Student: The surface this minibinder covers is a stretch of β-strands and neighbouring loops on an invasion associated locus B family protein from Rhodobacterales.

The target sequence is: MTRFSRHLLHTVLALALCGGVAPQAIAQDTETFGAWTKICSGEGEAQTCLISQVLQDTDGNNVAEVSIADVIDGGDTVGAISIATPLDTLLLPGVRFKVDEFDENRLPFNFCQPGGCVVQIGLTQDNIDAFEGATAAAVTIVPIAAPDAEVALTLSFDGFTAAFASLQPE

The 72-residue starting binder is: QDDLFEFYPTDPEELLRQMEEYKKKAKTEEDRKFLEEQIEIFKENEKNGGNPFIFFRIQFAFMVFLIKLKKR

A model of the two together, with the target as the first chain:
């Protein structure tokens, strides 16, 4: 209250509020948990939050993005993961996903769009438990221009337990 | 590992069309506001050259929202 009264007449402030062009009301909250960024939109029952991490190559280029949500479908699914890669990615190898010393999984692509190719799959509680106990995953894709080459990216699980817990309702 | 979602928008124009359709059909103010917010973020991203990671984030958030909507 006192800050604006030092500088301006109250009548000027009232006119500005009545005639101003309001900025676009975009309410997207962000919060960081270690390597993960939580991004929320909406309120109440419609509120939808993701935790996300952009994966970079050694030159600092953004190559892939991993996003995770809590998903309750009535079955064994307790989460979902989306992995977005460049469009110029060889599809048959999929995304090779290796959490620490566990066995590597080949995740098949679900679709491609003009901006890239995507893996979107459900996560079980066992998958979440493994991520919570892990340090990192190797995320490997194969570019079409050099099919003998691989692009190995690192997904960090630093902050994952707190980030994923924050998605769940109280 | 199977298809978790029943629909995958194939391009930005289709994603926008679907979000607008669900906004028109929204039964609650909260649902309408969520969709309005996603549509505004989508349109702002398109003005700025269309960052594909923002597009995929919106697409994924919309799919998650639809799963939650169907359970309600």
């Amino acid at each position: 209250m006192t800050r604006f009264s030092r500088h301006l007449l109250h009548t000027v402030l009232a006119l500005a509020l009545c005639g101003g062009v309001a900025p676009q009301a975009i309410a997207q909250d962000t919060e960081t948990f270690g390597a993960w960024t939580k991004i929320c939109s909406g309120e109440g029952e419609a509120q939808t939050c993701l935790i996300s991490q952009v994966l970079q190559d050694t030159d600092g280029n953004n190559v892939a993005e991993v996003s995770i949500a809590d998903v309750i479908d009535g079955g064994d699914t307790v989460g979902a993961i989306s992995i977005a890669t460049p469009l110029d990615t060889l599809l048959l190898p999929g995304v090779r996903f290796k959490v620490d010393e566990f066995d590597e999984n080949r995740l098949p692509f679900n679709f491609c769009q003009p901006g890239g190719c995507v893996v979107q799959i459900g996560l079980t509680q066992d998958n979440i438990d493994a991520f919570e106990g892990a340090t990192a995953a190797a995320v490997t894709i194969v570019p079409i221009a050099a099919p003998d080459a691989e692009v190995a990216l690192t997904l960090s699980f630093d902050g994952f337990t707190a980030a994923f817990a924050s998605l769940q309702p109280e | 590992q199977d298809d978790l979602f029943e629909f995958y928008p194939t391009d930005p124009e289709e994603l926008l069309r679907q979000m607008e359709e669900y906004k028109k059909k929204a039964k609650t103010e909260e649902d309408r506001k969520f969709l309005e917010e996603q549509i505004e973020i989508f349109k702002e991203n398109e003005k700025n050259g269309g960052n594909p990671f923002i597009f995929f984030r919106i697409q994924f958030a919309f799919m998650v929202f639809l799963i939650k909507l169907k359970k309600r």

How do they fit together?

Tutor: Every structure and binding outcome here is computed, not measured. The binder's third helix lies across the strands, presenting F53, F56, F60 and V64, while its second helix sits by target S41 and G42. Each variant is built on and compared with the reference, the best design so far, which is initially this starting binder.

Student: Does F60→S/F65→V improve binding to the target?

Tutor: No, it makes predicted binding far worse. In the reference's third helix, F60 covers a largely nonpolar patch including target L50, A69 and A80, while binder F65 rests against target A46. The variant cannot be placed reliably. Losing hydrophobic bulk is a plausible cause, though the two mutations aren't separated.

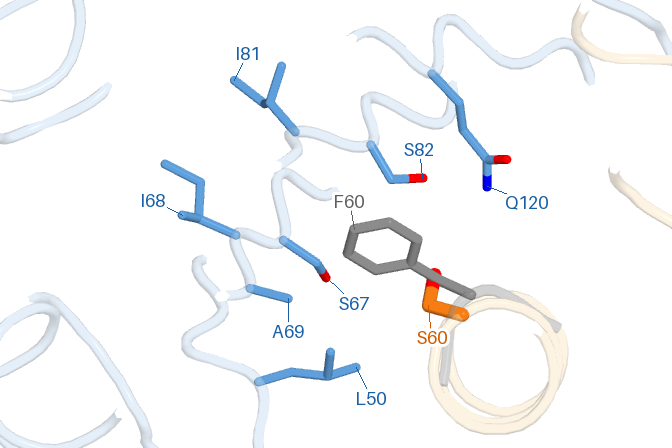
F60→S overlaid on the reference pose near target L50, A69 and S82, with the old side chain gray, the new one orange and target residues blue. In every panel, a dashed line is a polar contact in that particular model; the text follows the consensus of the predictions, so the two can differ.

Student: Is E37→Q/I67→F a neutral change as far as binding goes?

Tutor: Yes, it's predicted to be about neutral. In the second helix, Q37 keeps the hydrogen bond to target G42's backbone and adds one to that of target A27. In the third, F67 extends beyond target V71 to I72 and D73. The extra contacts bring no clear benefit, so neither mutation is kept.

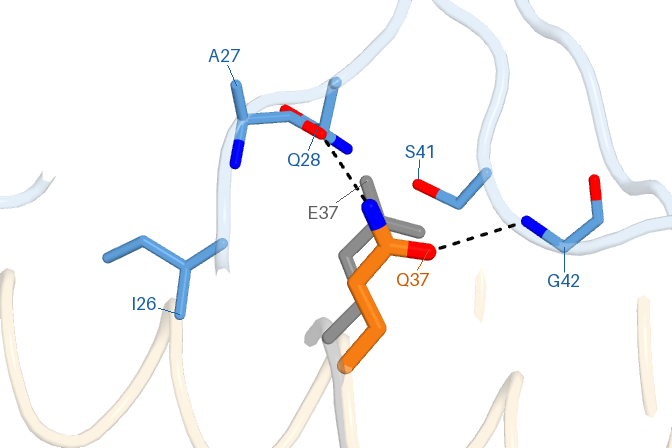
E37→Q beside target A27, S41 and G42.

Student: Would ordering T10→K/E30→D give me a better binder than I have now?

Tutor: Yes, a better binder by prediction, and it becomes the reference. Binder loop position 10 only grazes target Q113 either way. In the second helix, D30 gives up a hydrogen bond to target E45's backbone and sits near the similarly charged target E43. Those contacts don't explain the gain. Elsewhere, binder Y8 gains a hydrogen bond to target N110 and binder Q59 meets target F111, which may contribute.

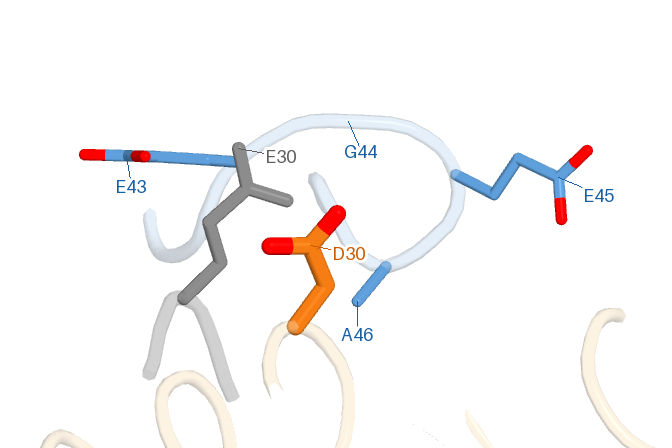
E30→D near target E43, G44 and E45.

Student: So if I introduce N48→E/K68→E, does binding go down?

Tutor: Yes, predicted binding drops. Position 48, in the second helix, has no lasting target contact either way. In the third helix, K68 donates a hydrogen bond to target Q47's backbone, whereas E68 merely brushes target D70 and I72. Losing that bond and bringing a carboxylate near an aspartate may both hurt.

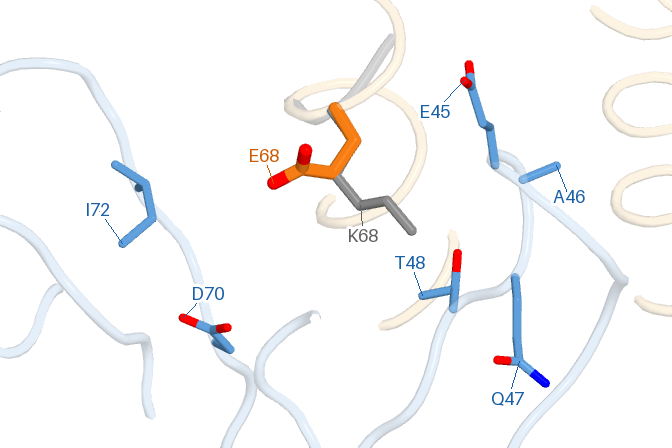
K68→E near target Q47, D70 and I72.

Student: Tighter or looser binding after D11→S/N48→E?

Tutor: Neither, really, in the prediction. Binder loop position 11 skims target Q113 before and after, and binder position 48 stays off the interface. Since N48→E is tolerated here, K68→E is the likelier cause of the previous drop.

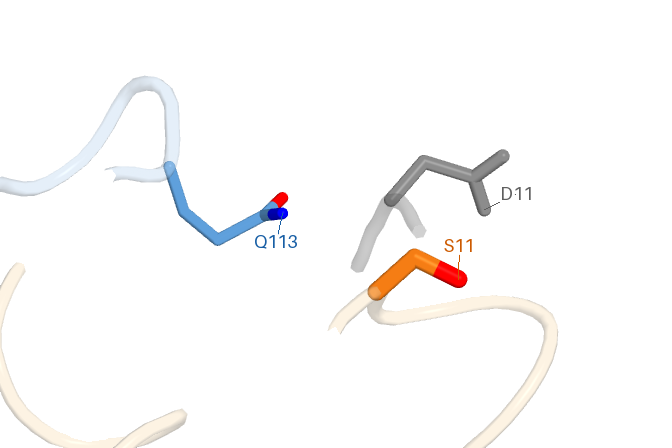
D11→S beside target Q113.

Student: Does F65→W/K71→P improve binding?

Tutor: No, it makes modelled binding worse. Binder W65 still leans on target A46, but binder P71 loses lysine's contact and backbone hydrogen bond with target I72. Proline lacks a backbone NH and may disturb the end of the third helix, though the bulkier tryptophan could also matter.

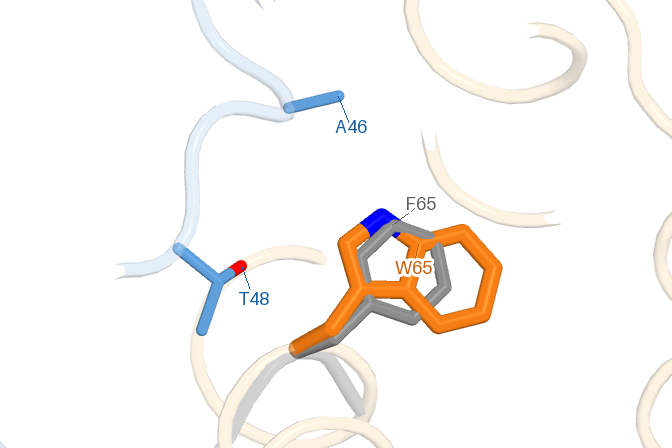
F65→W beside target A46 and T48.

Student: Is F34→R/N48→K a neutral change?

Tutor: No, it's predicted to be severely detrimental. In the second helix, F34 lies against target S41, G42 and T48. Arginine leaves target S41, reaches target A46 and hydrogen-bonds to target T48, while binder position 48 remains uninvolved. A flexible, charged side chain probably replaces the flat ring poorly, even with a new hydrogen bond.

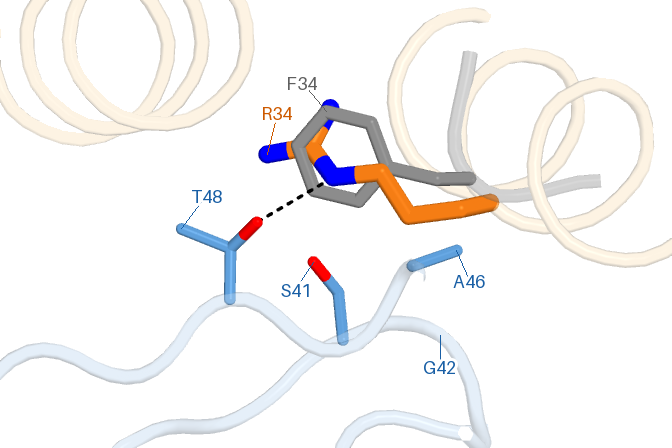
F34→R among target S41, G42, A46 and T48.

Student: Would Q1→T/F60→P give me a better binder?

Tutor: No, a much worse one is predicted, with no dependable bound arrangement. Q1, at the binder's tip, has no stable contact to lose. Proline at binder position 60 removes the ring from the patch around target L50 and probably distorts the helix too.

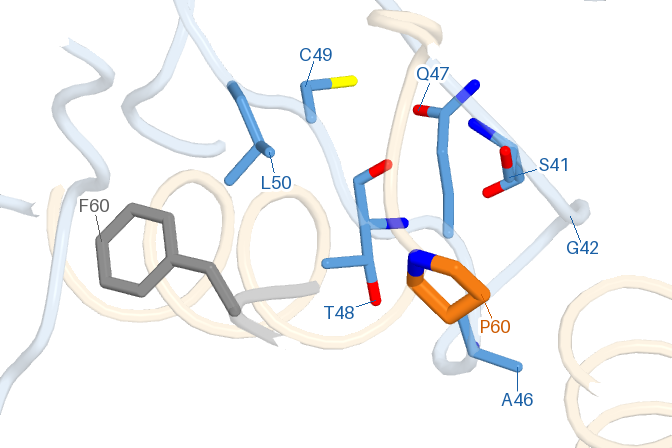
F60→P overlaid on the reference pose, with target S41, T48 and L50.

Student: If I introduce F34→Y/F53→Q, does binding go down?

Tutor: Yes, it's expected to drop. Binder Y34 retains the ring's contacts with target S41, G42 and T48. In the third helix, F53 covers target V54 and N62 through E65, but glutamine only skims that surface. This points to the lost ring at position 53, without proving tyrosine harmless.

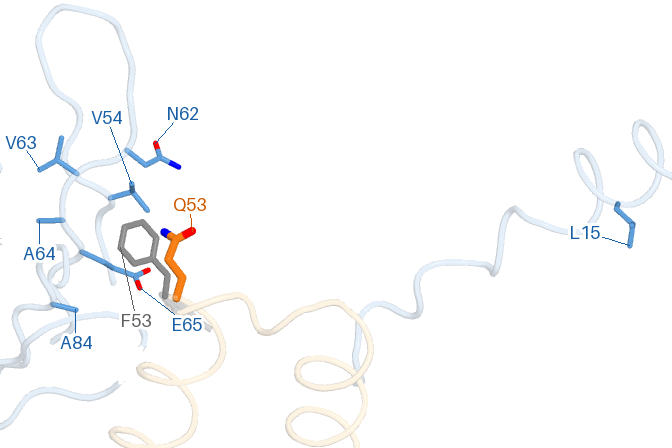
F53→Q near target V54, N62 and E65.

Student: Tighter or looser after E46→I/F60→Q?

Tutor: Far looser, by prediction, and the variant has no trustworthy placement. E46, in the second helix, makes no regular target contact, so suspicion again falls on binder position 60. Glutamine suits a helix, but its polar amide seems a poor match for the patch around target L50 and A69.

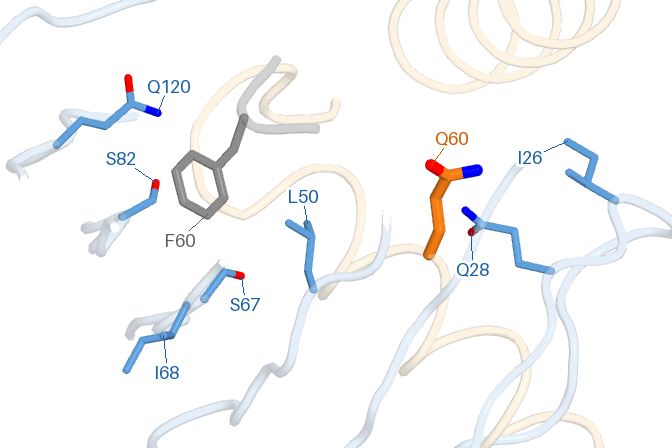
F60→Q overlaid on the reference pose near target L50, S67 and S82.

Student: Does N51→R/A61→G improve binding?

Tutor: No, computed binding is far worse, and no convincing complex emerges. Binder N51, in the loop before the third helix, has no persistent target contact, and binder A61 only brushes target T48 and L50, so contacts don't explain it. Glycine might destabilize the helix, or arginine might upset its start.

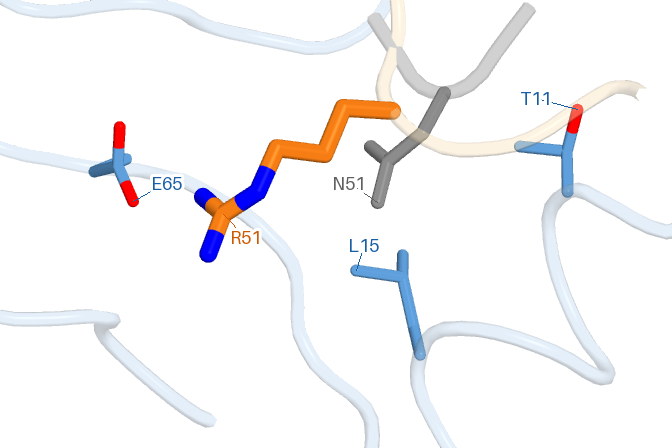
N51→R overlaid on the reference pose, with target T11, L15 and E65.

Student: Is F53→E/F60→L neutral for binding?

Tutor: No, it's strongly detrimental in the prediction. Binder E53 trades broad aromatic contact for a negative charge beside target E65. Binder L60 reaches only target A69 within the old patch, and binder V64 loses target A69 and V71. Charge repulsion and incomplete filling may both contribute, so leucine's own cost is uncertain.

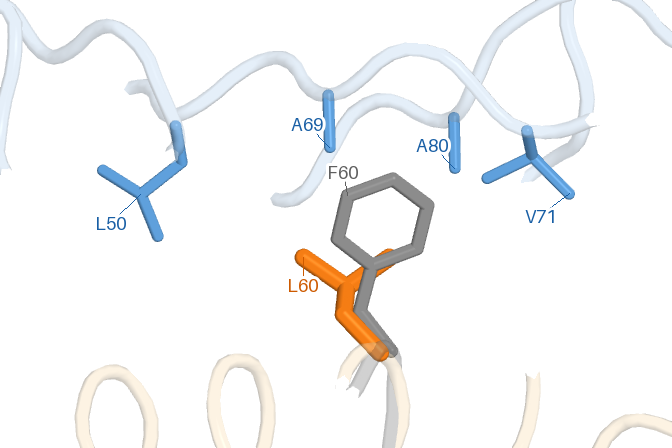
F60→L near target L50, A69, V71 and A80, with the old binder overlaid on the new pose.

Student: Would ordering Q1→S/Y8→S get me a better binder?

Tutor: No, an equivalent one is predicted. In the binder's opening loop, S1 gains a hydrogen bond to target D73's backbone, while S8 loses tyrosine's contacts with target N110 and F111. Either those contacts are dispensable or the changes offset each other. The reference stays.

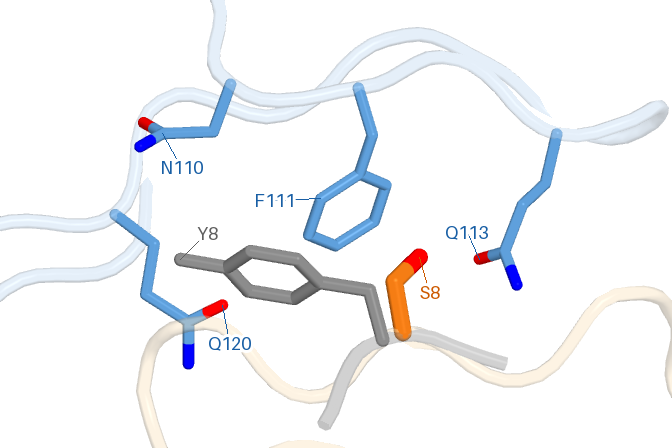
Y8→S near target N110 and F111.

Student: So with F53→Q/K71→M, does binding go down?

Tutor: Yes, predicted binding drops sharply. Binder Q53 hydrogen-bonds to target E65 but abandons the rest of the ring's footprint. Binder M71 touches target D73 and loses the hydrogen bond to target I72's backbone. Both variants carrying F53→Q do worse, suggesting the ring matters, and the partner mutations may account for the difference in severity.

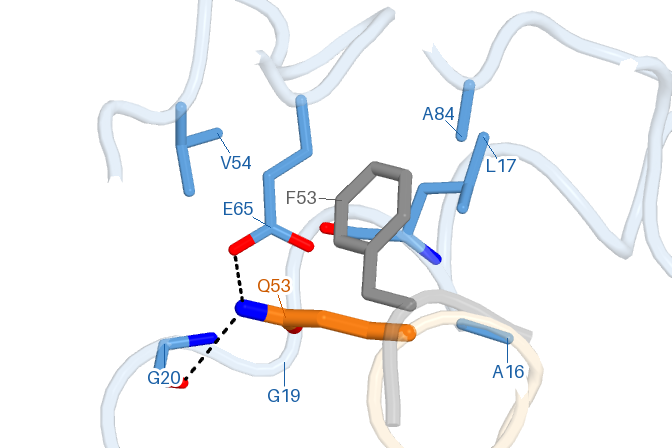
F53→Q near target V54, E65 and A84.

Student: Tighter or looser binding after P12→D/I67→F?

Tutor: Tighter, as modelled, and this becomes the reference. In the first helix, P12 touches target P114, whereas D12 just grazes target Q113. Binder F67 keeps target V71 and extends to target D73. Elsewhere, binder F5 gains target G122 and binder K68 hydrogen-bonds to target T48, though binder K71 loses target I72. The larger ring may help, but I67→F is neutral alongside E37→Q, so neither mutation earns sole credit.

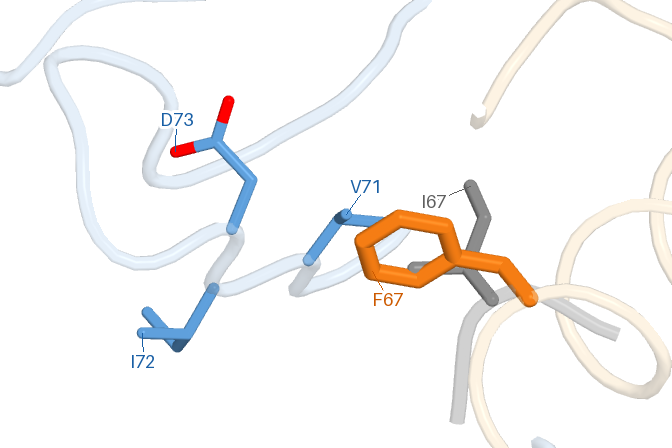
I67→F beside target V71, I72 and D73.

Student: Does D12→L/A61→I improve binding?

Tutor: No, it's predicted to be roughly neutral, and isn't carried forward. Binder L12 stays at the fringe by target Q113, while binder I61 makes fuller contact with target T48 and L50 than alanine does. There seems to be room for more bulk at 61, and no strict need for aspartate at 12.

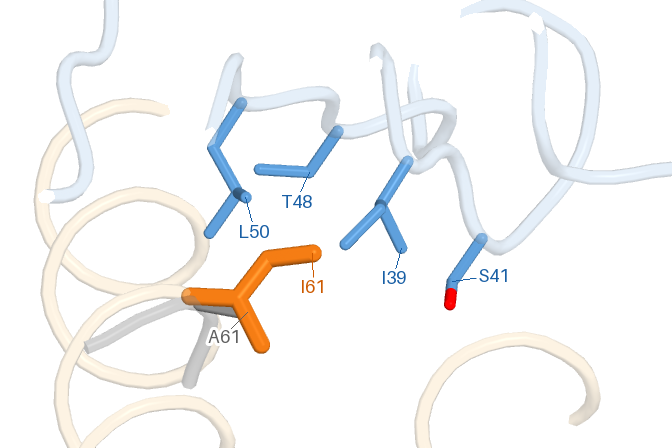
A61→I near target T48 and L50.

Student: Is D12→A/F60→P a neutral change?

Tutor: No, it's predicted to be highly detrimental, leaving no reliable docked structure. Binder D12 has only a glancing contact with target Q113 to lose. The likelier cause is again proline at binder position 60, which removes the ring from the target's strands and may kink the helix.

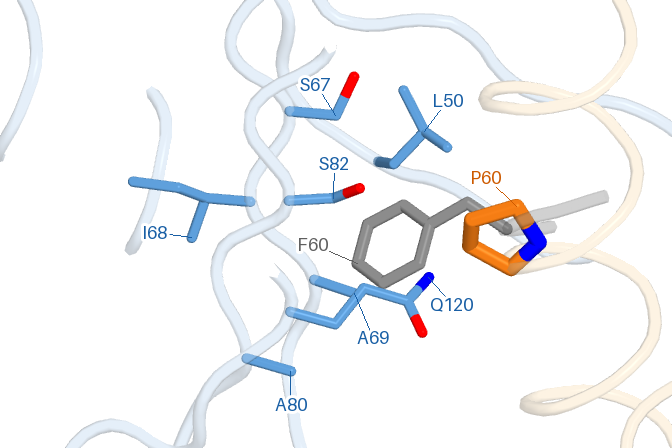
F60→P with target L50, A69, A80 and S82.

Student: Would ordering F56→R/Q59→S give me a better binder?

Tutor: No, a far worse one is expected. In the third helix, F56 nestles among target residues including A84, F111 and V118, and Q59 hydrogen-bonds to target Q120. Neither replacement holds a target contact, and the binder shifts position. Arginine probably suits that largely nonpolar site badly, though the lost hydrogen bond may contribute.

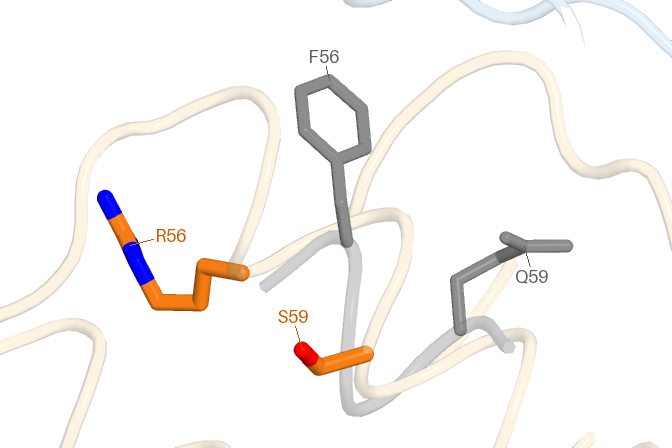
F56→R/Q59→S, with the old binder overlaid on the new pose.

Student: Which design comes out best overall?

Tutor: The one carrying T10→K/P12→D/E30→D/I67→F. It is predicted to bind better than the start, with a confidently modelled interface.

Its sequence is: QDDLFEFYPKDDEELLRQMEEYKKKAKTEDDRKFLEEQIEIFKENEKNGGNPFIFFRIQFAFMVFLFKLKKR

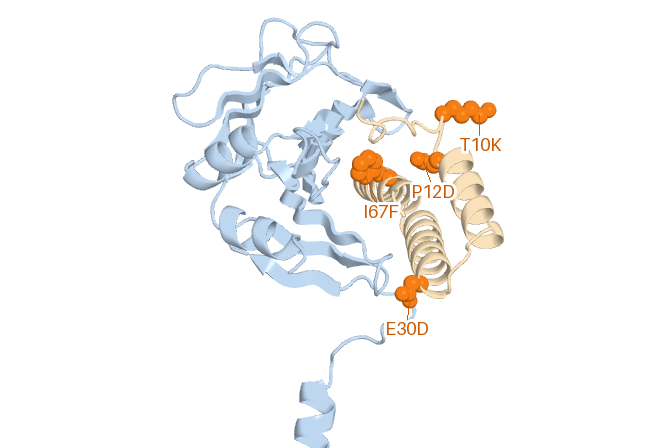
The whole final complex, with the target pale blue, the binder pale orange and side chains that differ from the start as orange spheres.

Student: So what does this target want from a binder?

Tutor: The predictions favor an intact helix laying aromatic rings across the strands: binder F60 over target L50, A69 and A80, binder F56 by target A84, F111 and V118, and binder F53 along target V63 to E65. The case is strongest for F60, since every variant replacing it does far worse. The second helix appears to need a ring too, at position 34, against target S41, G42 and T48.

Around that core, the favored design has hydrophobic binder V64 and F67 by target V71, and binder K68 hydrogen-bonding to target Q47 and T48. It also keeps binder K71 near target D73, the bond from binder Q59 to target Q120, and an untested salt bridge from binder R57 to target E65.

The predictions argue against small, polar or charged replacements for the core rings, acidic side chains facing target E65 or D70, and proline or glycine in the third helix. Because the mutations come in pairs, these preferences are inferences. They favor preserving the aromatic core and varying its edges, where both predicted gains arise.